Researcher: The target is the KH type-2 domain of small ribosomal subunit protein uS3 from Elusimicrobium minutum: IRELIEERFKMAAISFVGIERAGAFLRINIHTARPGVVIGKKGADIEQLRKDLEKMTGSKTFVNVVEIK

The starting binder is this nanobody: DVQLVESGGGSVQAGGSLRLSCAASGKTSSIKSMGWFRQAPGKEREGVAAGSTSGFVKYYADSVKGRFTVSLDNAENTVYLQMNSLKPEDTALYYCAASTSILGPFVSGGDVDYWGQGTQVTVSS

Structure prediction before any mutation:
Amino acid sequence: IRELIEERFKMAAISFVGIERAGAFLRINIHTARPGVVIGKKGADIEQLRKDLEKMTGSKTFVNVVEIK
Amino acid sequence: DVQLVESGGGSVQAGGSLRLSCAASGKTSSIKSMGWFRQAPGKEREGVAAGSTSGFVKYYADSVKGRFTVSLDNAENTVYLQMNSLKPEDTALYYCAASTSILGPFVSGGDVDYWGQGTQVTVSS
């Protein structure tokens, strides 16, 4: 999971990827200097990531994007 | 044609907490994200936190990470901002905003589709 996120969003300067599992839920925390790159136009890129992770893991997936300086 | 009404602002001492609410009414079906901006005197308005109306995706600015939590109630078309560990530099006029795009305007400071009137938050040292 971490490698997928870091590779897909190489241009976002991701500093940290947090992965938390709680039962049937997966929570992803992405810390990035360029949150717009992760989110994408109208949110398309972050929604695609969320759906891909749900398919891979079978878990309902939540994604937080945190801007860093 | 969407109206946004903020509530929950006020004065609090440093280290304290406040919870802001913003209810959306009108033609809300096109709204894809809701969230918060703030503007302190003499500073540019900045995005603070936002979430998609689905609840699955959220955004937090660096200045508030770990201290503020955004949440949304789709049934009531309401967004909340739980502000913990408040600092004097959090003093600002806080604006509710809503967008037909998922999160983008809140990140780039771009054009949101709807604005609230603002609610004042004052944090004393």

How does it sit?

Modeller: Every structure and binding effect here is computed, not measured. Numbering runs sequentially along each chain, without an antibody scheme. The binder's CDR2 loop and adjoining framework lie along a target strand, with backbone hydrogen bonds to target Val63, Val65 and Glu67. CDR3 rests against target Pro35, Ile39, Lys42, Gly43 and Glu47.

Researcher: Consider tyrosine in place of the binder's Lys58, a CDR2 residue whose backbone bonds to target Val63 and Val65. Does it raise, lower or preserve binding?

Modeller: It lowers predicted binding sharply, and no reliable pose emerges. Tyrosine could make the same backbone bonds, so the contacts don't explain this. The starting design remains the current lead.

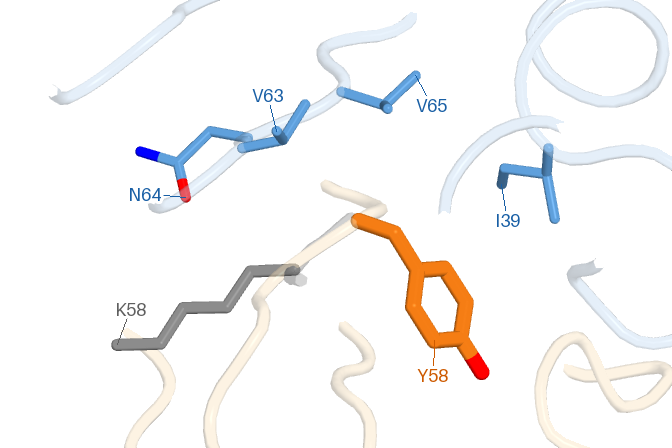
Tyrosine in place of Lys58, overlaid on the earlier pose near target Val63, Asn64 and Val65, with the old side chain gray, the new orange and target residues blue. Throughout, dashed lines are the polar contacts of just the one model drawn; some don't hold up in repeat predictions, and the text doesn't count them.

Researcher: With threonine in place of that same strand-pairing Lys58, is binding tightened or loosened?

Modeller: Seemingly neither, in the predictions, so the change isn't kept. Threonine retains the backbone bonds and adds a hydrogen bond to target Asn64. Lysine's charge appears dispensable.

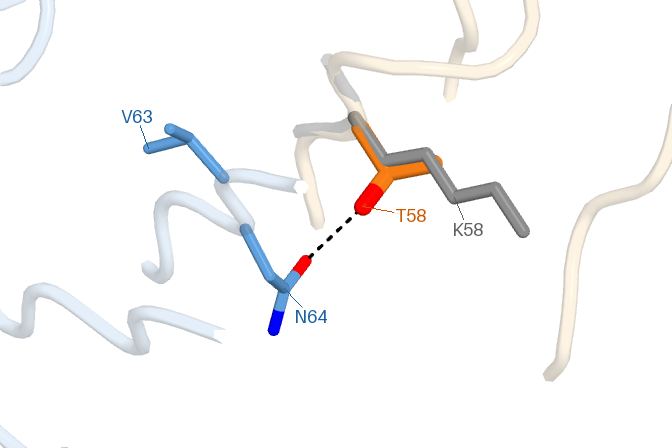
Threonine in place of Lys58, beside target Val63 and Asn64.

Researcher: In CDR2, Phe56 lies against target Arg50 and Phe62 and bonds to the Val63 backbone. Can a candidate with tyrosine in place of Phe56 out-bind the current lead?

Modeller: No, it is predicted to tie, and the lead stands. The ring keeps those contacts and also touches target Lys60, so the hydroxyl seems tolerated without adding much.

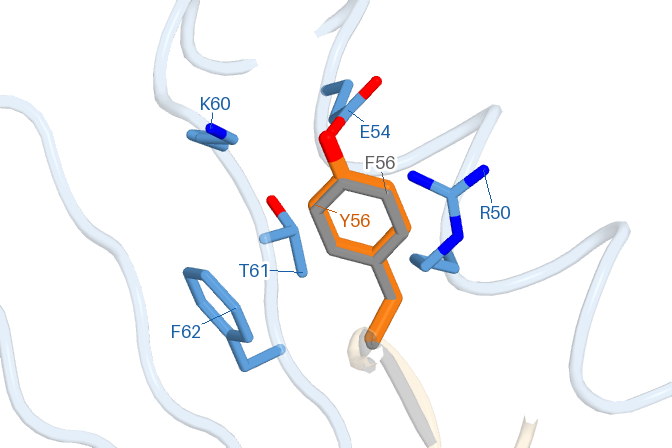
Tyrosine in place of Phe56, with target Arg50, Lys60 and Phe62.

Researcher: Take that tyrosine in place of Phe56, plus asparagine in place of Gly55, which grazes target Phe62, and alanine in place of CDR3's Ser101, which meets target Lys42. True or false: this would cost binding.

Modeller: True, a great deal of predicted binding is lost, with no dependable pose. The tyrosine is harmless alone, which casts suspicion on the other changes or the combination.

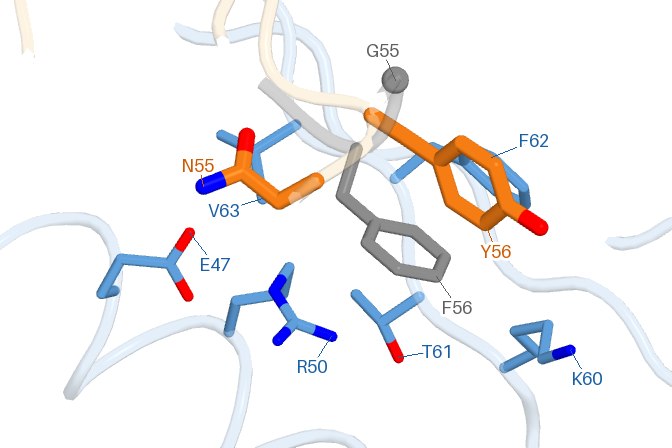
Tyrosine in place of Phe56 and asparagine in place of Gly55, overlaid on the earlier pose near target Arg50 and Phe62.

Researcher: Next come phenylalanine in place of the strand-pairing Lys58, tryptophan in place of Tyr59, and arginine in place of Ile102. Tyr59 touches target Pro35 and hydrogen-bonds to Glu67, while Ile102 touches target Gly43 and Glu47. Does this candidate hold on as well as before?

Modeller: No, it is expected to hold on far less well, and its placement is uncertain. Larger side chains arrive in both loops together, so none can be singled out.

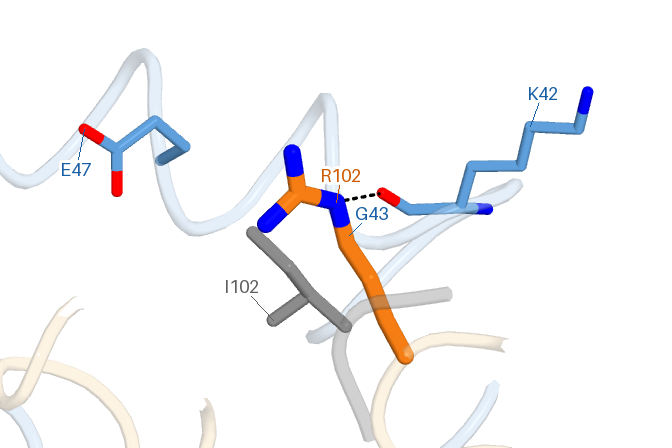
Arginine in place of Ile102, with target Lys42, Gly43 and Glu47.

Researcher: Consider aspartate in place of Phe56, the ring against target Arg50 and Phe62. Does it raise, lower or preserve binding?

Modeller: It lowers predicted binding. Aspartate forms salt bridges with target Arg50 and Lys60 but loses the Phe62 contact. Exposed charge pairs compete with water, and probably can't repay the lost packing.

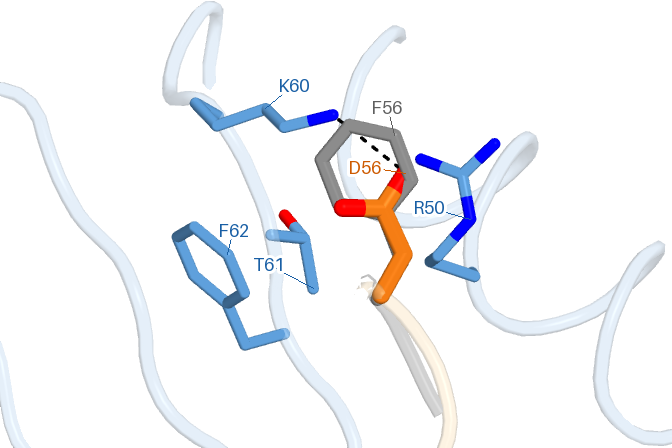
Aspartate in place of Phe56, with target Arg50, Lys60 and Phe62.

Researcher: Take lysine in place of Val57, which touches target Ile46, tryptophan in place of the strand-pairing Lys58, and glutamine in place of Ile102, by target Gly43 and Glu47. Is binding tightened or loosened?

Modeller: Greatly loosened, by the look of the prediction, which settles on no trustworthy pose. Making two hydrophobic contact residues polar could hurt, but the changes can't be separated.

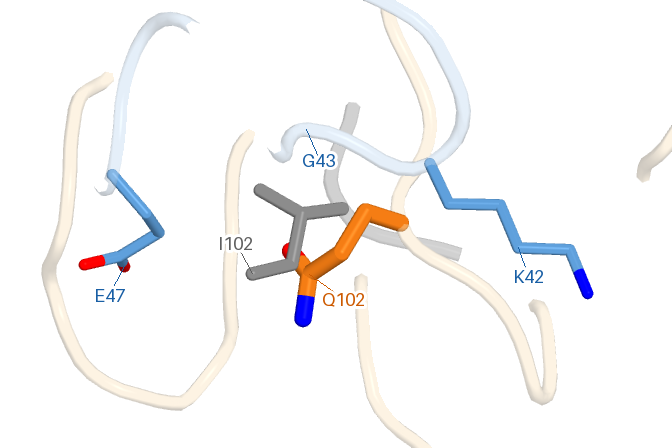
Glutamine in place of Ile102, overlaid on the earlier pose near target Lys42, Gly43 and Glu47.

Researcher: CDR3's Leu103 rests on target Ile39. Can valine in place of Leu103 out-bind the current lead?

Modeller: No, it ties in the predictions and isn't kept. Valine still reaches target Ile39, so a smaller aliphatic side chain seems sufficient.

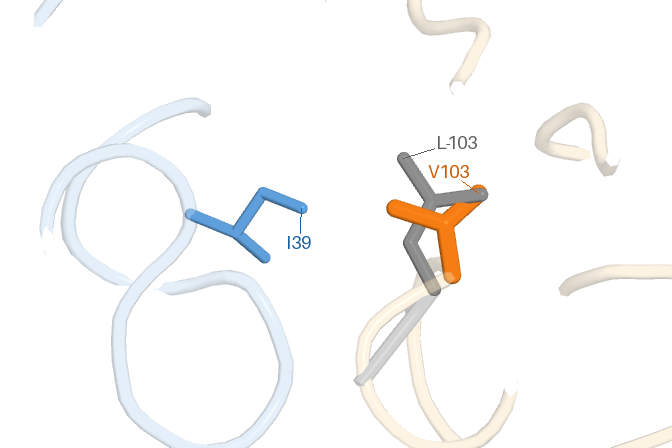
Valine in place of Leu103, beside target Ile39.

Researcher: Now take aspartate in place of Gly55, alanine in place of Val57 and glutamine in place of Tyr59. The old residues meet target Phe62, Ile46, and Pro35 with Glu67, respectively. True or false: binding would suffer.

Modeller: True, predicted binding falls steeply, leaving no clear pose. Reduced hydrophobic surface or loss of the glycine could be responsible. The starting design still leads.

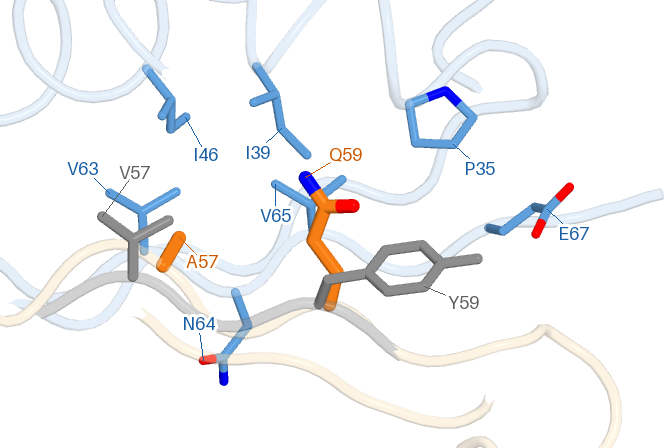
Glutamine in place of Tyr59 and alanine in place of Val57, overlaid on the earlier pose near target Pro35, Ile46 and Glu67.

Researcher: With leucine in place of Val57, the CDR2 residue touching target Ile46, does the binder hold on as well as before?

Modeller: Yes, and even better, as modelled. Leucine keeps target Ile46 and also reaches Glu47, Arg50 and Val63. Its extra length probably fills space between the target's helix and strand. This becomes the current lead.

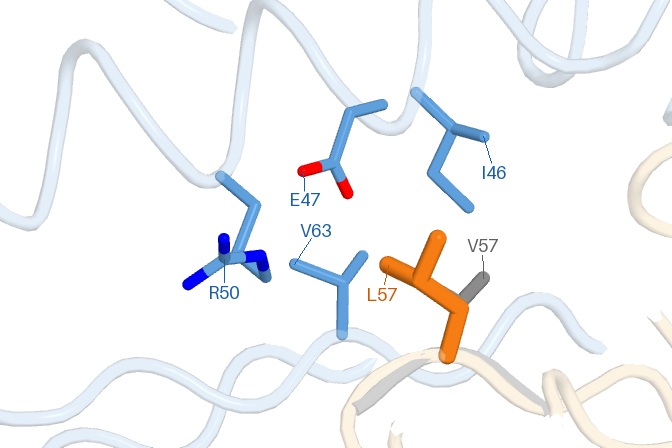
Leucine in place of Val57, among target Ile46, Glu47, Arg50 and Val63.

Researcher: Consider phenylalanine in place of Leu103, on target Ile39. Does it raise, lower or preserve binding?

Modeller: It lowers computed binding. The ring still touches target Ile39 but gains no other partner, and binder Leu57 loses target Glu47. The bulk may disturb neighbouring packing, so leucine stays.

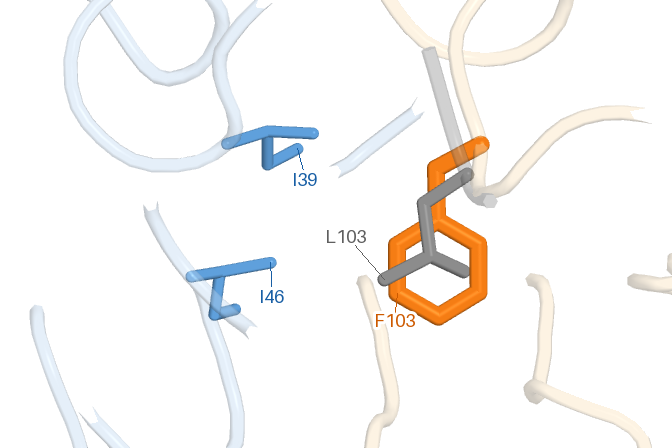
Phenylalanine in place of Leu103, near target Ile39 and Ile46.

Researcher: Take arginine in place of Phe56, threonine in place of Lys58 and threonine in place of Ser101. In the lead, Phe56 touches target Arg50, Lys60 and Phe62, Lys58 pairs with the strand, and Ser101 grazes target Lys42. Is binding tightened or loosened?

Modeller: Tightened, by the look of the prediction, and all three carry forward. Arg56 keeps the ring's contacts and forms a salt bridge with target Glu54, despite the like charges of Arg50 and Lys60 nearby. Thr58 hydrogen-bonds to target Asn64, Thr101 settles against target Lys42, and binder Ile102 gains a backbone bond to that lysine. Any of these may contribute, though Thr58 alone only ties in the starting design.

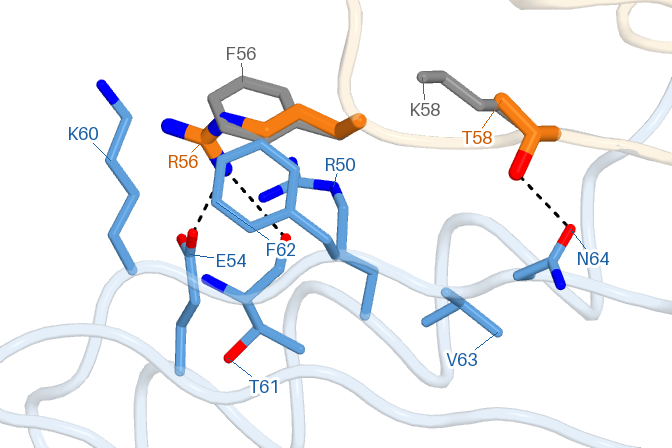
Arginine in place of Phe56 and threonine in place of Lys58, with target Arg50, Glu54, Phe62 and Asn64.

Researcher: Ile102 now bonds to the backbone of target Lys42 and touches Gly43. Can tyrosine in place of Ile102 out-bind the current lead?

Modeller: No, it falls short in the predictions. It keeps both contacts and adds target Glu47, so they don't explain the loss. Perhaps a rigid ring fits this spot less well.

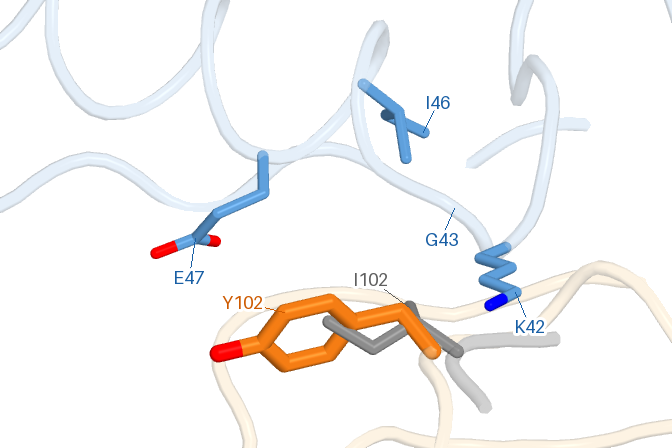
Tyrosine in place of Ile102, with target Lys42, Gly43 and Glu47.

Researcher: Thr58 pairs with target Val63 and Val65 and hydrogen-bonds to Asn64. True or false: tyrosine in place of Thr58 would cost binding.

Modeller: False, predicted binding is retained, though threonine stays. The backbone bonds persist, and the ring lies against target Asn64 instead of bonding to it. The same tyrosine is very damaging in the starting design, so its effect apparently depends on the surrounding sequence.

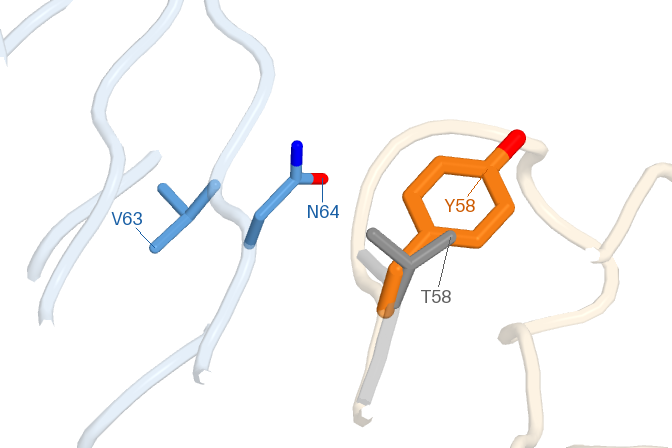
Tyrosine in place of Thr58, beside target Val63 and Asn64.

Researcher: With only aspartate in place of Gly55, which just brushes target Phe62, does the binder hold on as well as before?

Modeller: No, it holds on far less well in the model. Aspartate finds no lasting partner, the pose shifts, and binder Asp62 loses its backbone bond to target Glu67. Glycine may permit a loop shape that other residues resist.

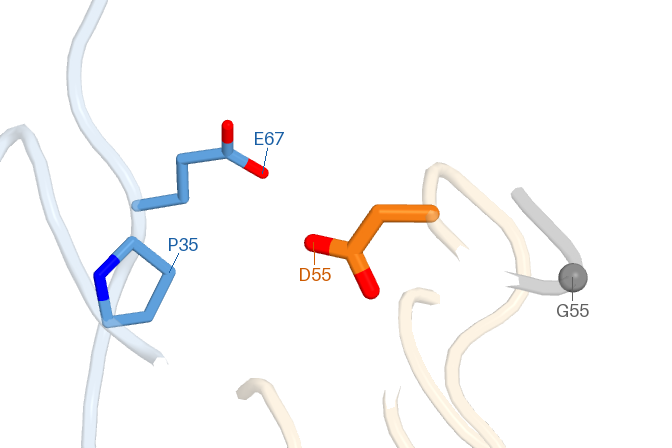
Aspartate in place of Gly55, with the old binder overlaid on the new pose and target Pro35 and Glu67 drawn.

Researcher: Consider asparagine in place of Val107, a CDR3 residue touching target Pro35. Does it raise, lower or preserve binding?

Modeller: It preserves predicted binding, and the lead stands. Asparagine makes no consistent target contact, suggesting that valine's contribution is small.

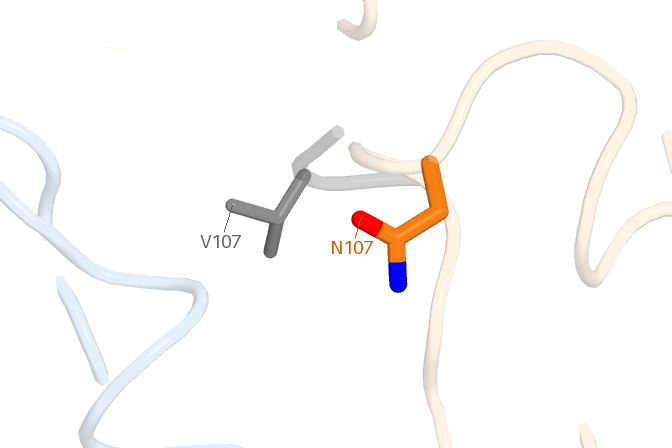
Asparagine in place of Val107, with the old binder overlaid on the new pose and no target residue close enough to draw.

Researcher: Take valine in place of Gly55, by target Phe62; aspartate in place of Arg56, which bridges to target Glu54; and phenylalanine in place of Tyr59, which hydrogen-bonds to target Glu67. Is binding tightened or loosened?

Modeller: Much loosened, it appears, with no credible pose predicted. Blame can't be assigned, although every candidate so far that replaces Gly55 fares badly, and aspartate at 56 is unfavourable alone in the starting design.

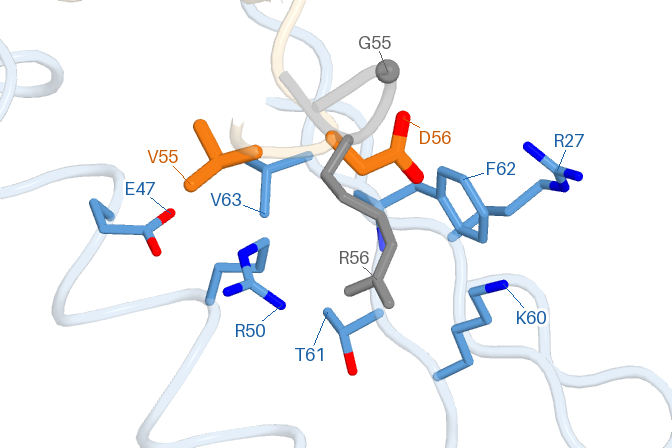
Aspartate in place of Arg56 and valine in place of Gly55, overlaid on the earlier pose near target Arg50, Lys60 and Phe62.

Researcher: Can phenylalanine in place of Ile102, at target Lys42 and Gly43, out-bind the current lead?

Modeller: No, it is predicted to fall short. Like tyrosine, it keeps those contacts and adds target Glu47, while binder Asp62 loses its backbone bond to target Glu67. Both rings lose ground, which points to their shape rather than tyrosine's hydroxyl.

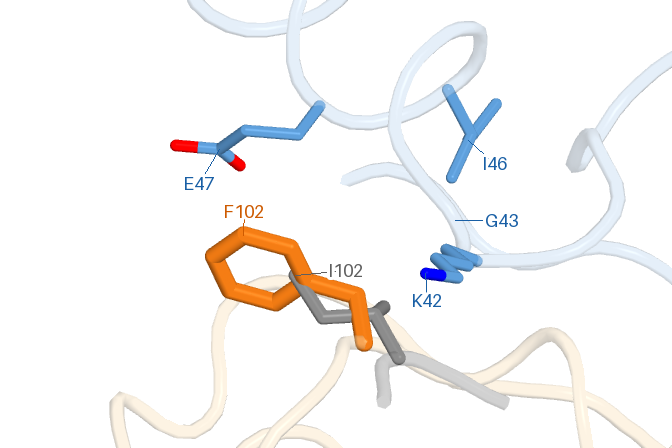
Phenylalanine in place of Ile102, with target Lys42, Gly43 and Glu47.

Researcher: CDR3's Gly104 makes only glancing contact with target Ile39. True or false: serine in place of Gly104 would cost binding.

Modeller: False, it gains predicted binding and becomes the current lead. Serine lightly brushes target Ile39, Gly40, Lys42 and Gly43. Binder Ile102 now touches target Glu47, and binder Val107 reaches target Ile39. Serine may help mainly by steadying CDR3 and seating its neighbours.

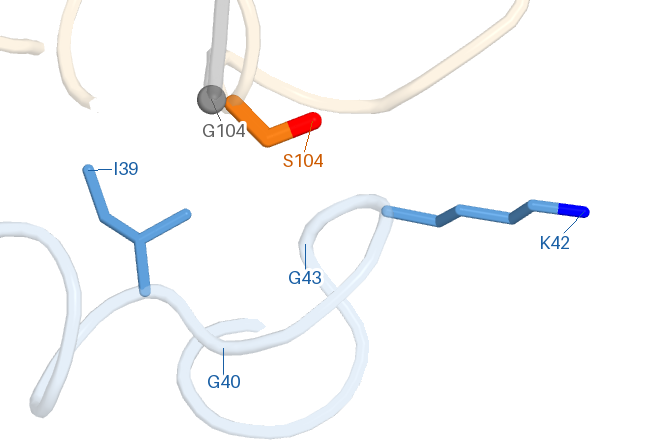
Serine in place of Gly104, near target Ile39, Gly40, Lys42 and Gly43.

Researcher: Which design is best overall?

Modeller: That one, carrying Arg56, Leu57, Thr58, Thr101 and Ser104. It has a confidently modelled interface and is predicted to bind far better than the start: DVQLVESGGGSVQAGGSLRLSCAASGKTSSIKSMGWFRQAPGKEREGVAAGSTSGRLTYYADSVKGRFTVSLDNAENTVYLQMNSLKPEDTALYYCAASTTILSPFVSGGDVDYWGQGTQVTVSS

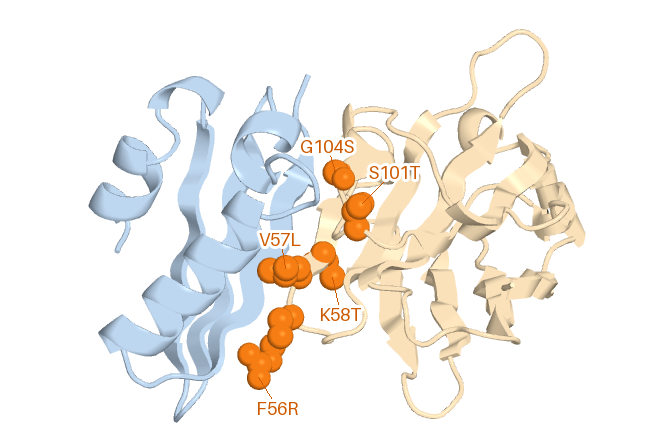
The final complex, with the target pale blue, the binder pale orange and the changed side chains as orange spheres.

Researcher: What does this target want from a binder?

Modeller: The predictions favour backbone pairing from binder positions 56, 58 and 60 to target Val63, Val65 and Glu67. Position 56 suits a side chain long or broad enough to reach target Phe62, whether aromatic or arginine. Leucine at 57 packs between helix and strand, and threonine at 58 is tolerated in both settings tried. Tyr59 covers target Pro35 and bonds to Glu67, though it is never changed alone.

In CDR3, they favour isoleucine at 102 against target Gly43, leucine or valine at 103 on target Ile39, and serine at 104. Thr101 belongs to a favourable combination, while 107 is more forgiving. They argue against replacing Gly55, putting aromatic rings at 102 or 103, or trading the packing at 56 for aspartate's salt bridges.